The target is a diamine N-acetyltransferase from Bacillota.

Target sequence: MSGGKVKVKLRSLKPEDAPLMLEWMHDPSVVEKLQTNFAGKTLDDCLAFISAAEENSEDIHLAITQDGEDIYLGTVSLKHIRDGQAEFAITVRKCTMGTGCAIEAMRAILDYGIRELKLKRIYWCVDPENRRAVRFYDKNGFRRIPAPETRDYTPEQRLAYLWYEWTEEDTVPA

Starting nanobody, numbered sequentially like the target rather than by an antibody scheme: DVQLQESGGGLVQAGGSLRLSCAASGSIEIIPYRGWWRQAPGKEREFVARILGDLPPPLADSVKGRFTISIDSAENTLALQMNRLKPEDTAVYYCFALAGNRYWGQGTQVTVSS

Here is the predicted structure of the unmutated complex.
């Protein structure tokens, strides 16, 4: 059981996270293959997002932080929560990539969604050209699925993306 | 199938305290994601506080230091302790639960007189 395991904590987003959130939004190597165009976002946009996330009853957005220090490393989310389902999303700062923080944060929010939010199914998609993300999900053994029925994507988008899921059956008993 | 019922609202003078409770029925298990929202006359419903697993409970800035949220596992009830109440806390307070779907209570009126 070699070397230290990277420890992360999930917490509510706070205004102090906004500058580091903007950092990854303006980093082409982070956002180039994401579905949303972040290049035009401003600090005020980040602050508005954080405020709206606090009050949002439909989505959950959490900051990824390093255990022991409250430094924002990225955001994980469960979106479009309804009918026992939700869409997972994650974006991390460039400095967080390759550290093991992303997979630990992902495991934490997926487990939270199943155990605490009583979700039956969590799904997500990725642009096939986002090769880093595709490798990340495949290497960690996440299951690919046919595009799910969702009103949040056009039929063309559903066919263009690779889709993954996590369900109750995938959750290991504590 | 989850039903939420608030209680503990009422009239209180500024500086006073109230404790709201929310009972969950239609489910035999404790629902860990619960919270409080409120709606003042003529305003949109706004967030007050929620339980977020083992993490420190998030609270709206306007109530931090005055309100405390907790779950009583033995009675399967959500509580909101409201101290140092101000007239701007006057609103209908709604209990919320998220368990696969979103569930809202009917609301309880809190009125803070000056």
């Amino acid at each position: 059981m070699s070397g230290g395991k990277v420890k992360v904590k999930l917490r509510s987003l706070k205004p102090e996270d906004a500058p580091l959130m903007l950092e990854w939004m303006h980093d082409p190597s982070v956002v180039e293959k994401l579905q949303t165009n972040f290049a035009g976002k401003t600090l005020d946009d980040c602050l508005a997002f954080i405020s709206a996330a606090e009050e949002n009853s439909e989505d959950i957005h959490l900051a990824i932080t390093q255990d022991g220090e409250d430094i924002y490393l990225g955001t994980v989310s469960l979106k479009h929560i309804r009918d026992g389902q939700a869409e997972f999303a994650i974006t991390v700062r460039k400095c967080t990539m390759g550290t093991g923080c992303a997979i630990e944060a992902m495991r934490a929010i997926l487990d939270y969604g199943i155990r605490e939010l009583k979700l039956k199914r969590i799904y997500w998609c990725v642009d096939p050209e986002n090769r880093r993300a595709v490798r990340f999900y495949d290497k960690n053994g996440f299951r690919r699925i046919p595009a799910p029925e969702t009103r949040d994507y056009t039929p063309e988008q559903r066919l263009a993306y690779l889709w993954y899921e996590w369900t109750e059956e995938d959750t290991v008993p504590a | 199938d989850v039903q939420l019922q608030e209680s503990g609202g009422g009239l209180v003078q500024a500086g006073g305290s109230l404790r709201l409770s929310c009972a969950a029925s239609g489910s035999i298990e404790i629902i860990p994601y619960r919270g409080w929202w409120r709606q003042a006359p003529g305003k949109e419903r706004e967030f007050v506080a929620r339980i977020l697993g083992d993490l420190p409970p998030p609270l709206a800035d306007s109530v931090k230091g005055r309100f405390t949220i907790s779950i009583d596992s033995a009675e399967n009830t959500l509580a909101l302790q409201m101290n140092r109440l101000k007239p701007e806390d006057t609103a209908v307070y709604y209990c919320f639960a998220l368990a696969g779907n979103r569930y809202w209570g009917q609301g309880t009126q809190v009125t803070v007189s000056s």

Every structure and outcome here is a computational prediction, and none comes from an assay.

Do the binder changes Tyr33 to Lys, Pro58 to Ile and Leu98 to Met together help, hurt or leave predicted binding alone? Tyr33 rests on the target's Ile60 and Leu117, Pro58 grazes its Ser12 and Glu54, and Leu98 sits against its Ile81 and Leu117.

They hurt, in the prediction. The variant has no reliable docked position, so its contacts cannot tell us which change is responsible.

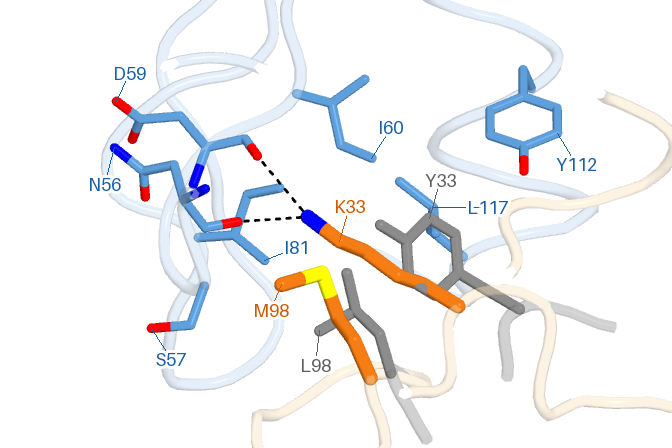
Tyr33 to Lys and Leu98 to Met near the target's Ile60, Ile81 and Leu117, with old side chains gray, new ones orange and target residues blue. Each close-up shows one of several predicted models, with close polar atoms joined by dashes; the text follows the consensus of the predictions, so the two can differ.

Is a variant with Arg50 to Gln, Leu55 to Ala and Leu98 to Ser predicted to bind less or more avidly than the working design? In CDR2, Arg50 hydrogen-bonds to the backbone of the target's Glu54 and Leu55 leans on its Leu10, while Leu98 in CDR3 meets its Ile81 and Leu117.

Far less avidly, the prediction says, and its placement is uncertain. Giving up a charge and two greasy side chains at once probably removes too much.

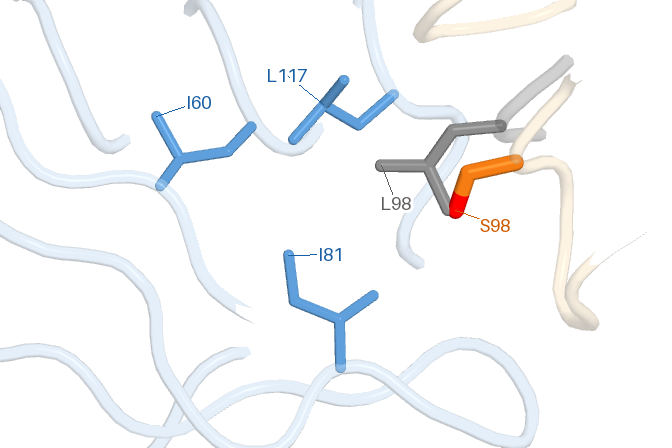
Leu98 to Ser, laid onto the earlier design's pose, with the target's Ile60, Ile81 and Leu117.

Would you expect Leu98 to Met, on its own, to push modelled affinity up or down? The leucine touches the target's hydrophobic Ile81 and Leu117.

Down, as computed, with no dependable pose. Methionine is also hydrophobic, but it is unbranched and more flexible, and perhaps this version of the interface cannot hold it in place.

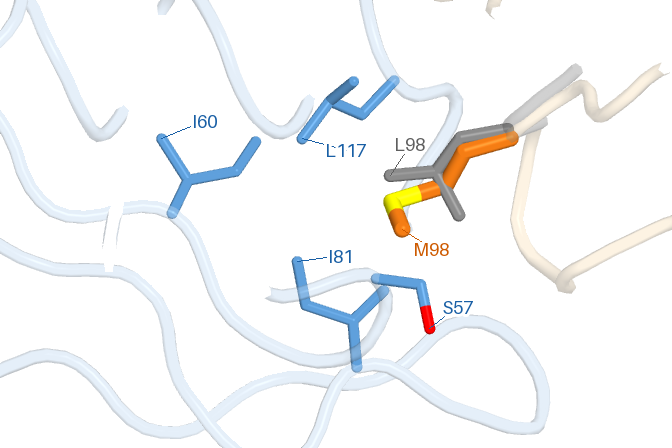
Leu98 to Met beside the target's Ile60, Ile81 and Leu117.

How would you rate Pro32 to Tyr, Phe96 to Gln and Leu98 to Trp: helpful, harmful or neutral? Pro32 in CDR1 lies against the target's Glu116, Phe96 covers its Ser57, and Leu98 contacts its Ile81 and Leu117.

The set is predicted to be harmful, and the binder finds no convincing position. Two bulky new rings may crowd the interface, though losing the phenylalanine could matter as much.

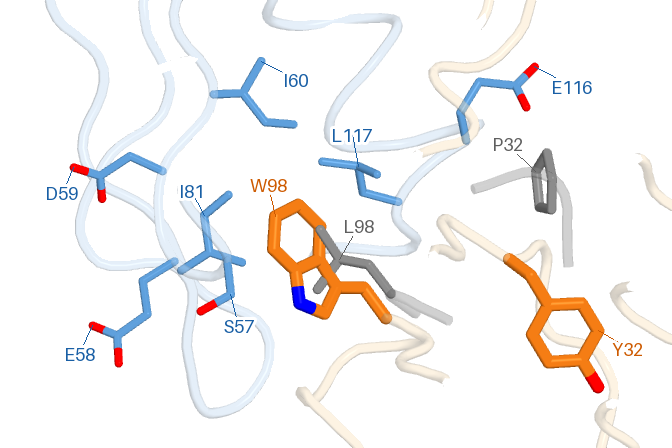
Leu98 to Trp and Pro32 to Tyr near the target's Ile81, Glu116 and Leu117.

Is computed binding less or more avid with Tyr33 to Leu, Leu59 to Tyr and Leu98 to Gln? Tyr33 and Leu98 share the target's Leu117 and also reach its Ile60 and Ile81, respectively, while Leu59 only brushes its Glu54.

Less avid, by prediction, again without a trustworthy pose. A polar glutamine may suit hydrophobic neighbours poorly, but its effect is not isolated. The starting nanobody remains the working design.

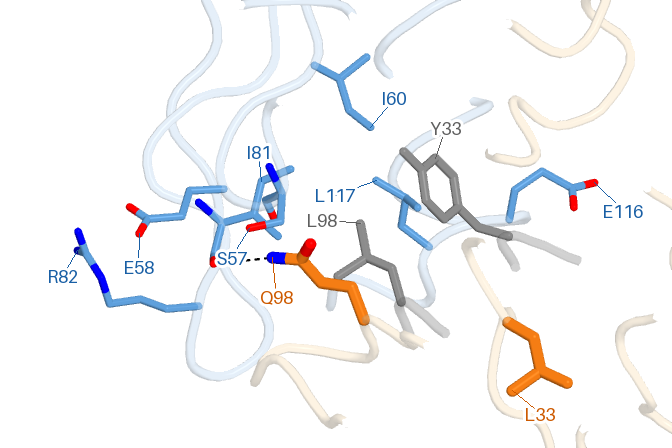
Leu98 to Gln and Tyr33 to Leu near the target's Ile60, Ile81 and Leu117.

Which way do Ile28 to Thr, Pro58 to Ile and Arg102 to Asn move the expected affinity? Ile28 has no lasting contact, and Pro58 skims the target's Ser12 and Glu54. Arg102 lies along the target's Ser57 and Glu58 and hydrogen-bonds to its Ile81 backbone.

Predicted affinity goes up by a lot, and this becomes the working design. Ile58 settles against Ser12 and Glu54, the shorter Asn102 keeps the bond to Ile81, and Thr28 stays clear of the target. The binder's Leu52 gains contact with the target's Ile60 and Tyr112, although Tyr33 lets go of Leu117. A better-seated CDR2 is a plausible reason, but no single change can take the credit.

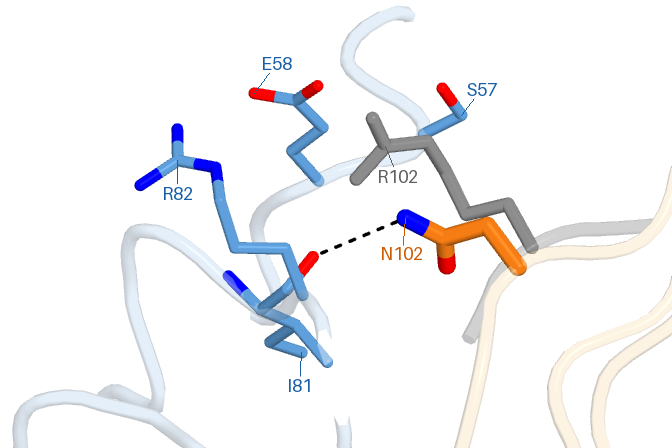
Arg102 to Asn with the target's Ser57, Glu58 and Ile81.

Does Gly53 to Arg help, hurt or make no difference? This CDR2 glycine makes only glancing contact with the target's Tyr112.

It hurts badly in the model. Arg53 forms a salt bridge with the target's Glu116, but the binder's Arg50 trades its own bridge to Glu54 for a backbone hydrogen bond. Leu98 also loses the target's Leu117, and Asn101 no longer rests on its Asp83. Fitting a long side chain here seems to shift the binder at a cost the new bridge cannot repay.

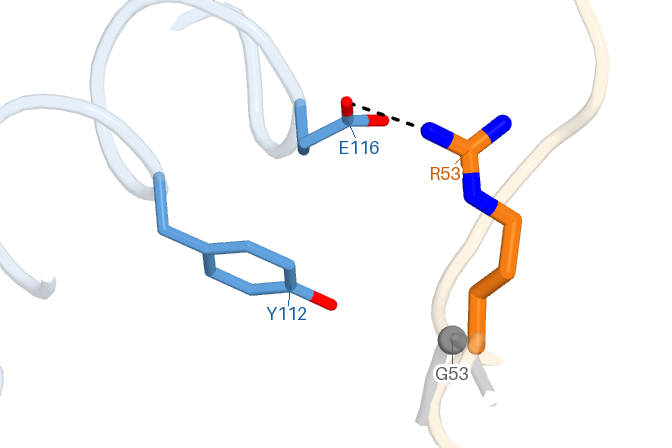
Gly53 to Arg beside the target's Tyr112 and Glu116.

Will Tyr33 to Lys, Ala99 to Arg and Gly100 to Ala make modelled binding less or more avid? Tyr33 now rests on the target's Ile60, Ala99 just reaches its Leu117 and Lys118, and Gly100 makes backbone-to-backbone hydrogen bonds with its Gly84 and Leu117.

More avid, the prediction says, and all three are carried forward. Lys33 hydrogen-bonds to the backbone of the target's Asp59, in an acidic loop that should welcome a positive charge. Arg99 lies against Leu117 and Lys118, and Ala100 extends the backbone pairing to Asp83. Together these may outweigh the contacts that the binder's Leu98 and Asn101 give up. Lys33 also appeared in the first variant, so a losing combination need not condemn each member.

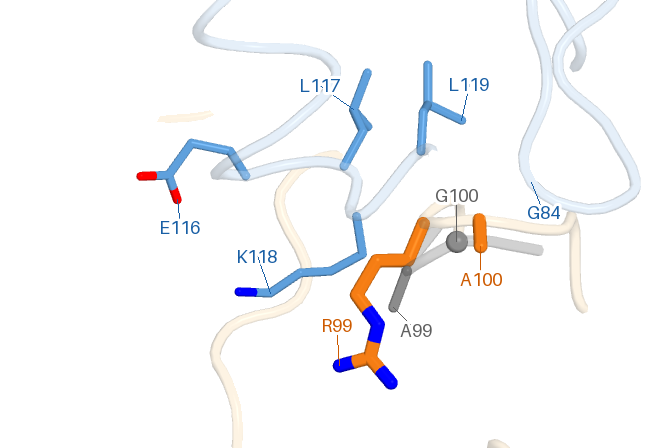
Gly100 to Ala and Ala99 to Arg with the target's Gly84, Leu117 and Lys118.

Does Asn102 to His send computed affinity up or down? In the working design, this CDR3 asparagine hydrogen-bonds to the target's Glu58.

Neither direction, the prediction suggests, so asparagine stays. His102 rests on Glu58 and bonds to the backbones of Glu58 and Ile81. Elsewhere, some contacts are gained while the binder's Phe47 and Ile58 slip off the target's Glu54 and Ser12. Either polar side chain seems able to do the job.

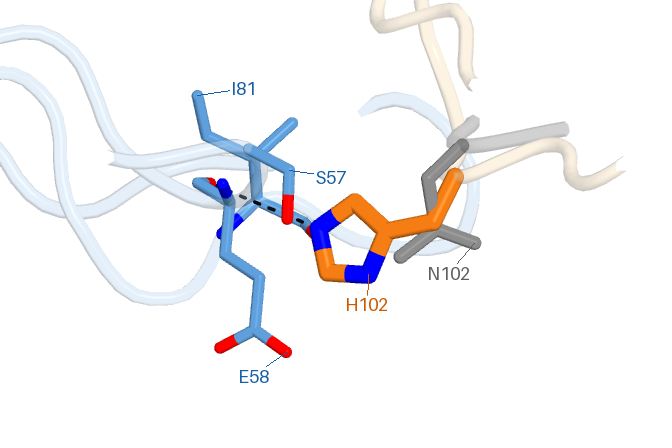
Asn102 to His with the target's Ser57, Glu58 and Ile81.

Is Arg50 to Lys helpful, harmful or neutral? The arginine hydrogen-bonds to the target's Ser12 and forms a salt bridge with its Glu54.

Harmful, as modelled. Lys50 keeps the bridge and also bonds to the Glu54 backbone, but the link to Ser12 disappears and the binder's Phe47 loses Glu54. Charge alone seems insufficient: arginine's broad tip can serve both partners more easily than lysine's single amine.

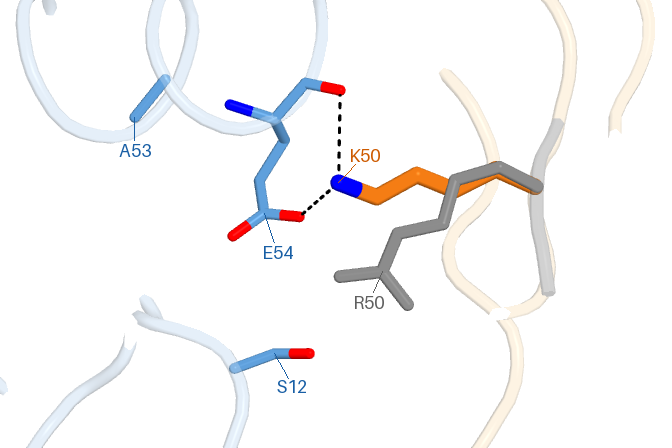
Arg50 to Lys with the target's Ser12 and Glu54.

Is a Pro32 to Asn variant predicted to bind less or more avidly? The proline sits against Glu116 and Leu117 on a target helix.

Much less avidly, according to the prediction. Asn32 hydrogen-bonds to the target's Tyr112 and Glu116 but leaves Leu117. Proline's nonpolar ring probably suits that leucine and stiffens CDR1, whereas new hydrogen bonds may do little more than replace bonds to water.

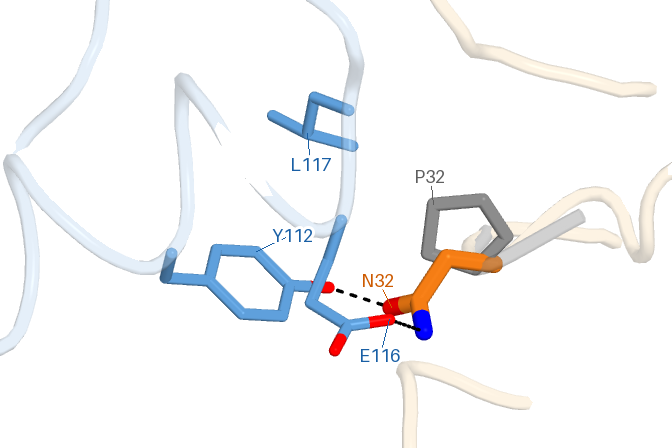
Pro32 to Asn with the target's Tyr112, Glu116 and Leu117.

Does Leu98 to Met raise or lower predicted affinity in the present working design? Of its original target partners, the leucine now holds only Ile81.

It raises the computed affinity, and the change is kept. Met98 spans the target's Glu58, Ile81 and Leu117. The binder's framework residues Trp37 and Phe47 gain hydrogen bonds to the target's Glu55, and Asn101 gains one to its Asp83, though Pro32 loses Glu116. The same change was unfavorable in the starting nanobody. The intervening changes have probably opened a gap that methionine's longer reach can fill.

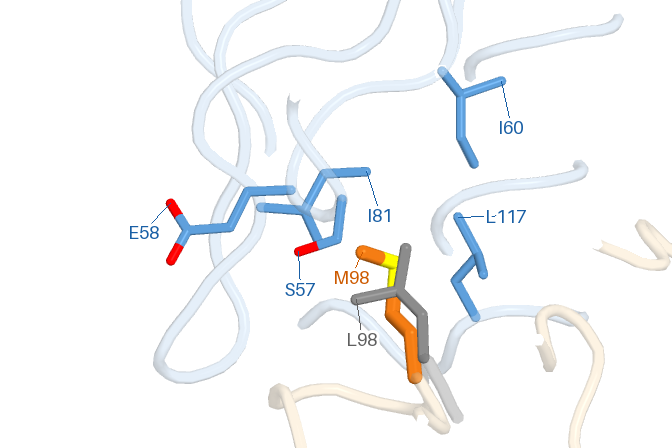
Leu98 to Met with the target's Glu58, Ile81 and Leu117.

How do you rate Leu55 to Thr: help, harm or no effect? This CDR2 leucine lightly brushes the target's Leu10, Arg11, Ser12 and Leu62.

The predicted harm is large. Thr55 retains only a faint touch on Ser12, and contacts shift elsewhere, with the binder's Trp37 losing its bond to Glu55 and Phe47 leaving Glu54. Such light contacts do not fully explain the drop, but leucine may shield the two target leucines in a way that small, polar threonine cannot.

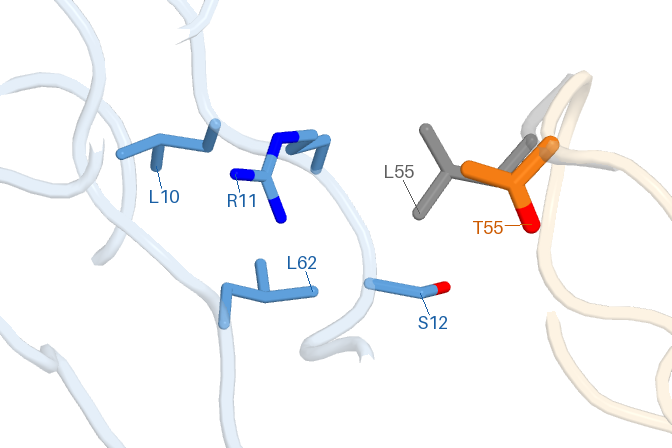
Leu55 to Thr near the target's Leu10, Arg11, Ser12 and Leu62.

Is Phe96 to Tyr expected to give less or more avid binding? The CDR3 phenylalanine lies against the target's Ser57.

About equally avid, by prediction, so phenylalanine stays. Tyr96 keeps that contact and adds a hydrogen bond to the Ser57 backbone. Meanwhile the binder's Met98 loses Leu117 and Asn101 loses a bond to Asp83, which may cancel the gain.

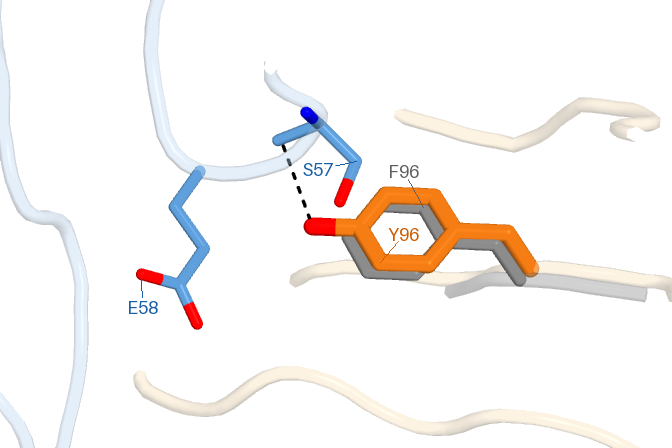
Phe96 to Tyr with the target's Ser57 and Glu58.

Where do Leu55 to Arg, Arg99 to Ile and Asn101 to Leu take modelled affinity, up or down? Leu55 skims the target patch around Leu10 and Leu62, Arg99 rests on the target's Lys118, and Asn101 hydrogen-bonds to its Asp83.

Steeply down in the prediction, with no credible pose. A charge beside leucines and a greasy side chain beside an aspartate both look like mismatches, though their effects cannot be separated.

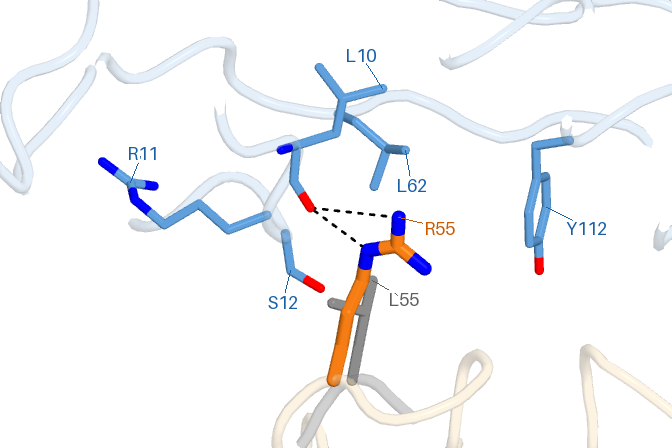
Leu55 to Arg near the target's Leu10, Leu62 and Tyr112.

Do Glu29 to Leu, Arg50 to Thr and Ile58 to Ala help, hurt or balance out? Glu29 grazes the target's Lys118, Arg50 bonds to its Ser12 and Glu54, and Ile58 leans on its Ser12.

They are predicted to hurt greatly. Leu29 still only grazes Lys118, Thr50 hardly reaches Glu54, and Ala58 touches Glu54 instead of Ser12. The framework's hydrogen bonds to the target's Glu55 also vanish. Losing arginine is a likely contributor, since even lysine was a poorer substitute.

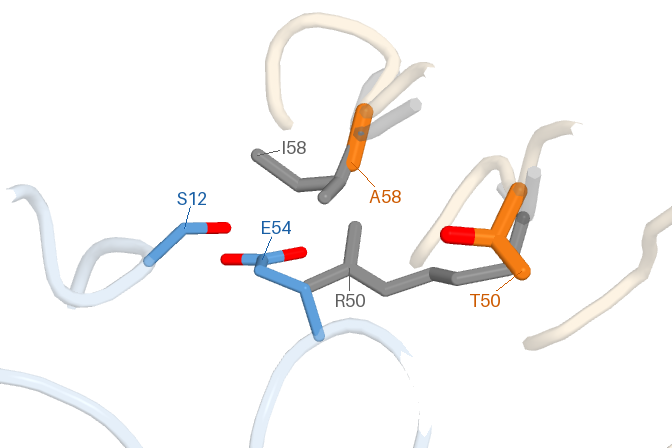
Arg50 to Thr and Ile58 to Ala with the target's Ser12 and Glu54.

The best design overall carries Ile28 to Thr, Tyr33 to Lys, Pro58 to Ile, Leu98 to Met, Ala99 to Arg, Gly100 to Ala and Arg102 to Asn. It is predicted to bind far better than the start, with a confidently modelled interface.

Final sequence: DVQLQESGGGLVQAGGSLRLSCAASGSTEIIPKRGWWRQAPGKEREFVARILGDLPPILADSVKGRFTISIDSAENTLALQMNRLKPEDTAVYYCFAMRANNYWGQGTQVTVSS

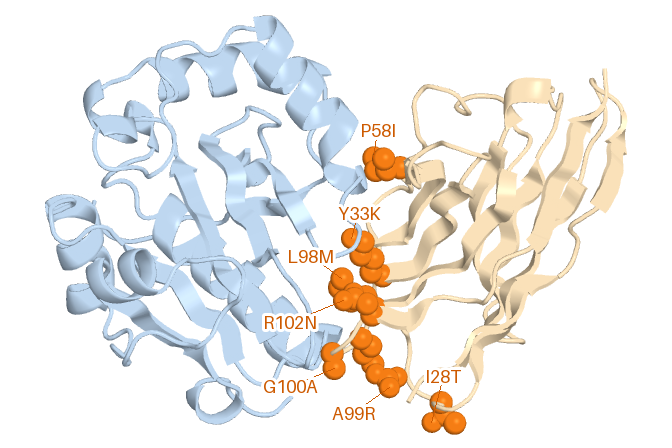
The whole final complex, with the target pale blue, the binder pale orange and the side chains that differ from the start as orange spheres.

So what does this target want? Along its acidic stretch from Glu54 to Asp59, the predictions favor positive side chains that also donate hydrogen bonds: the binder's Arg50, linking Glu54 with Ser12, and Lys33, reaching the loop backbone. The binder's Trp37, Phe47, Trp104 and either Phe or Tyr at 96 supply aromatic cover for the same stretch.

Around it, the predictions favor nonpolar binder residues: Pro32 on the target's Leu117, Leu52 on Ile60 and Tyr112, Leu55 near Leu10 and Leu62, and Ile58 on Ser12. Position 98 wants a hydrophobic side chain against Ile81 and Leu117, with methionine preferred only once the other changes are in place. The rest of CDR3 does well with Arg99 along the target's Lys118, a small Ala100 pairing backbone to backbone, Asn101 bonding to Asp83, and Asn or His at 102.

The predictions argue against shortening Arg50, replacing Gly53 with a long charged side chain, or putting polar residues at 32 and 55. They also give little reward for a new salt bridge or hydrogen bond that comes at the expense of existing contacts.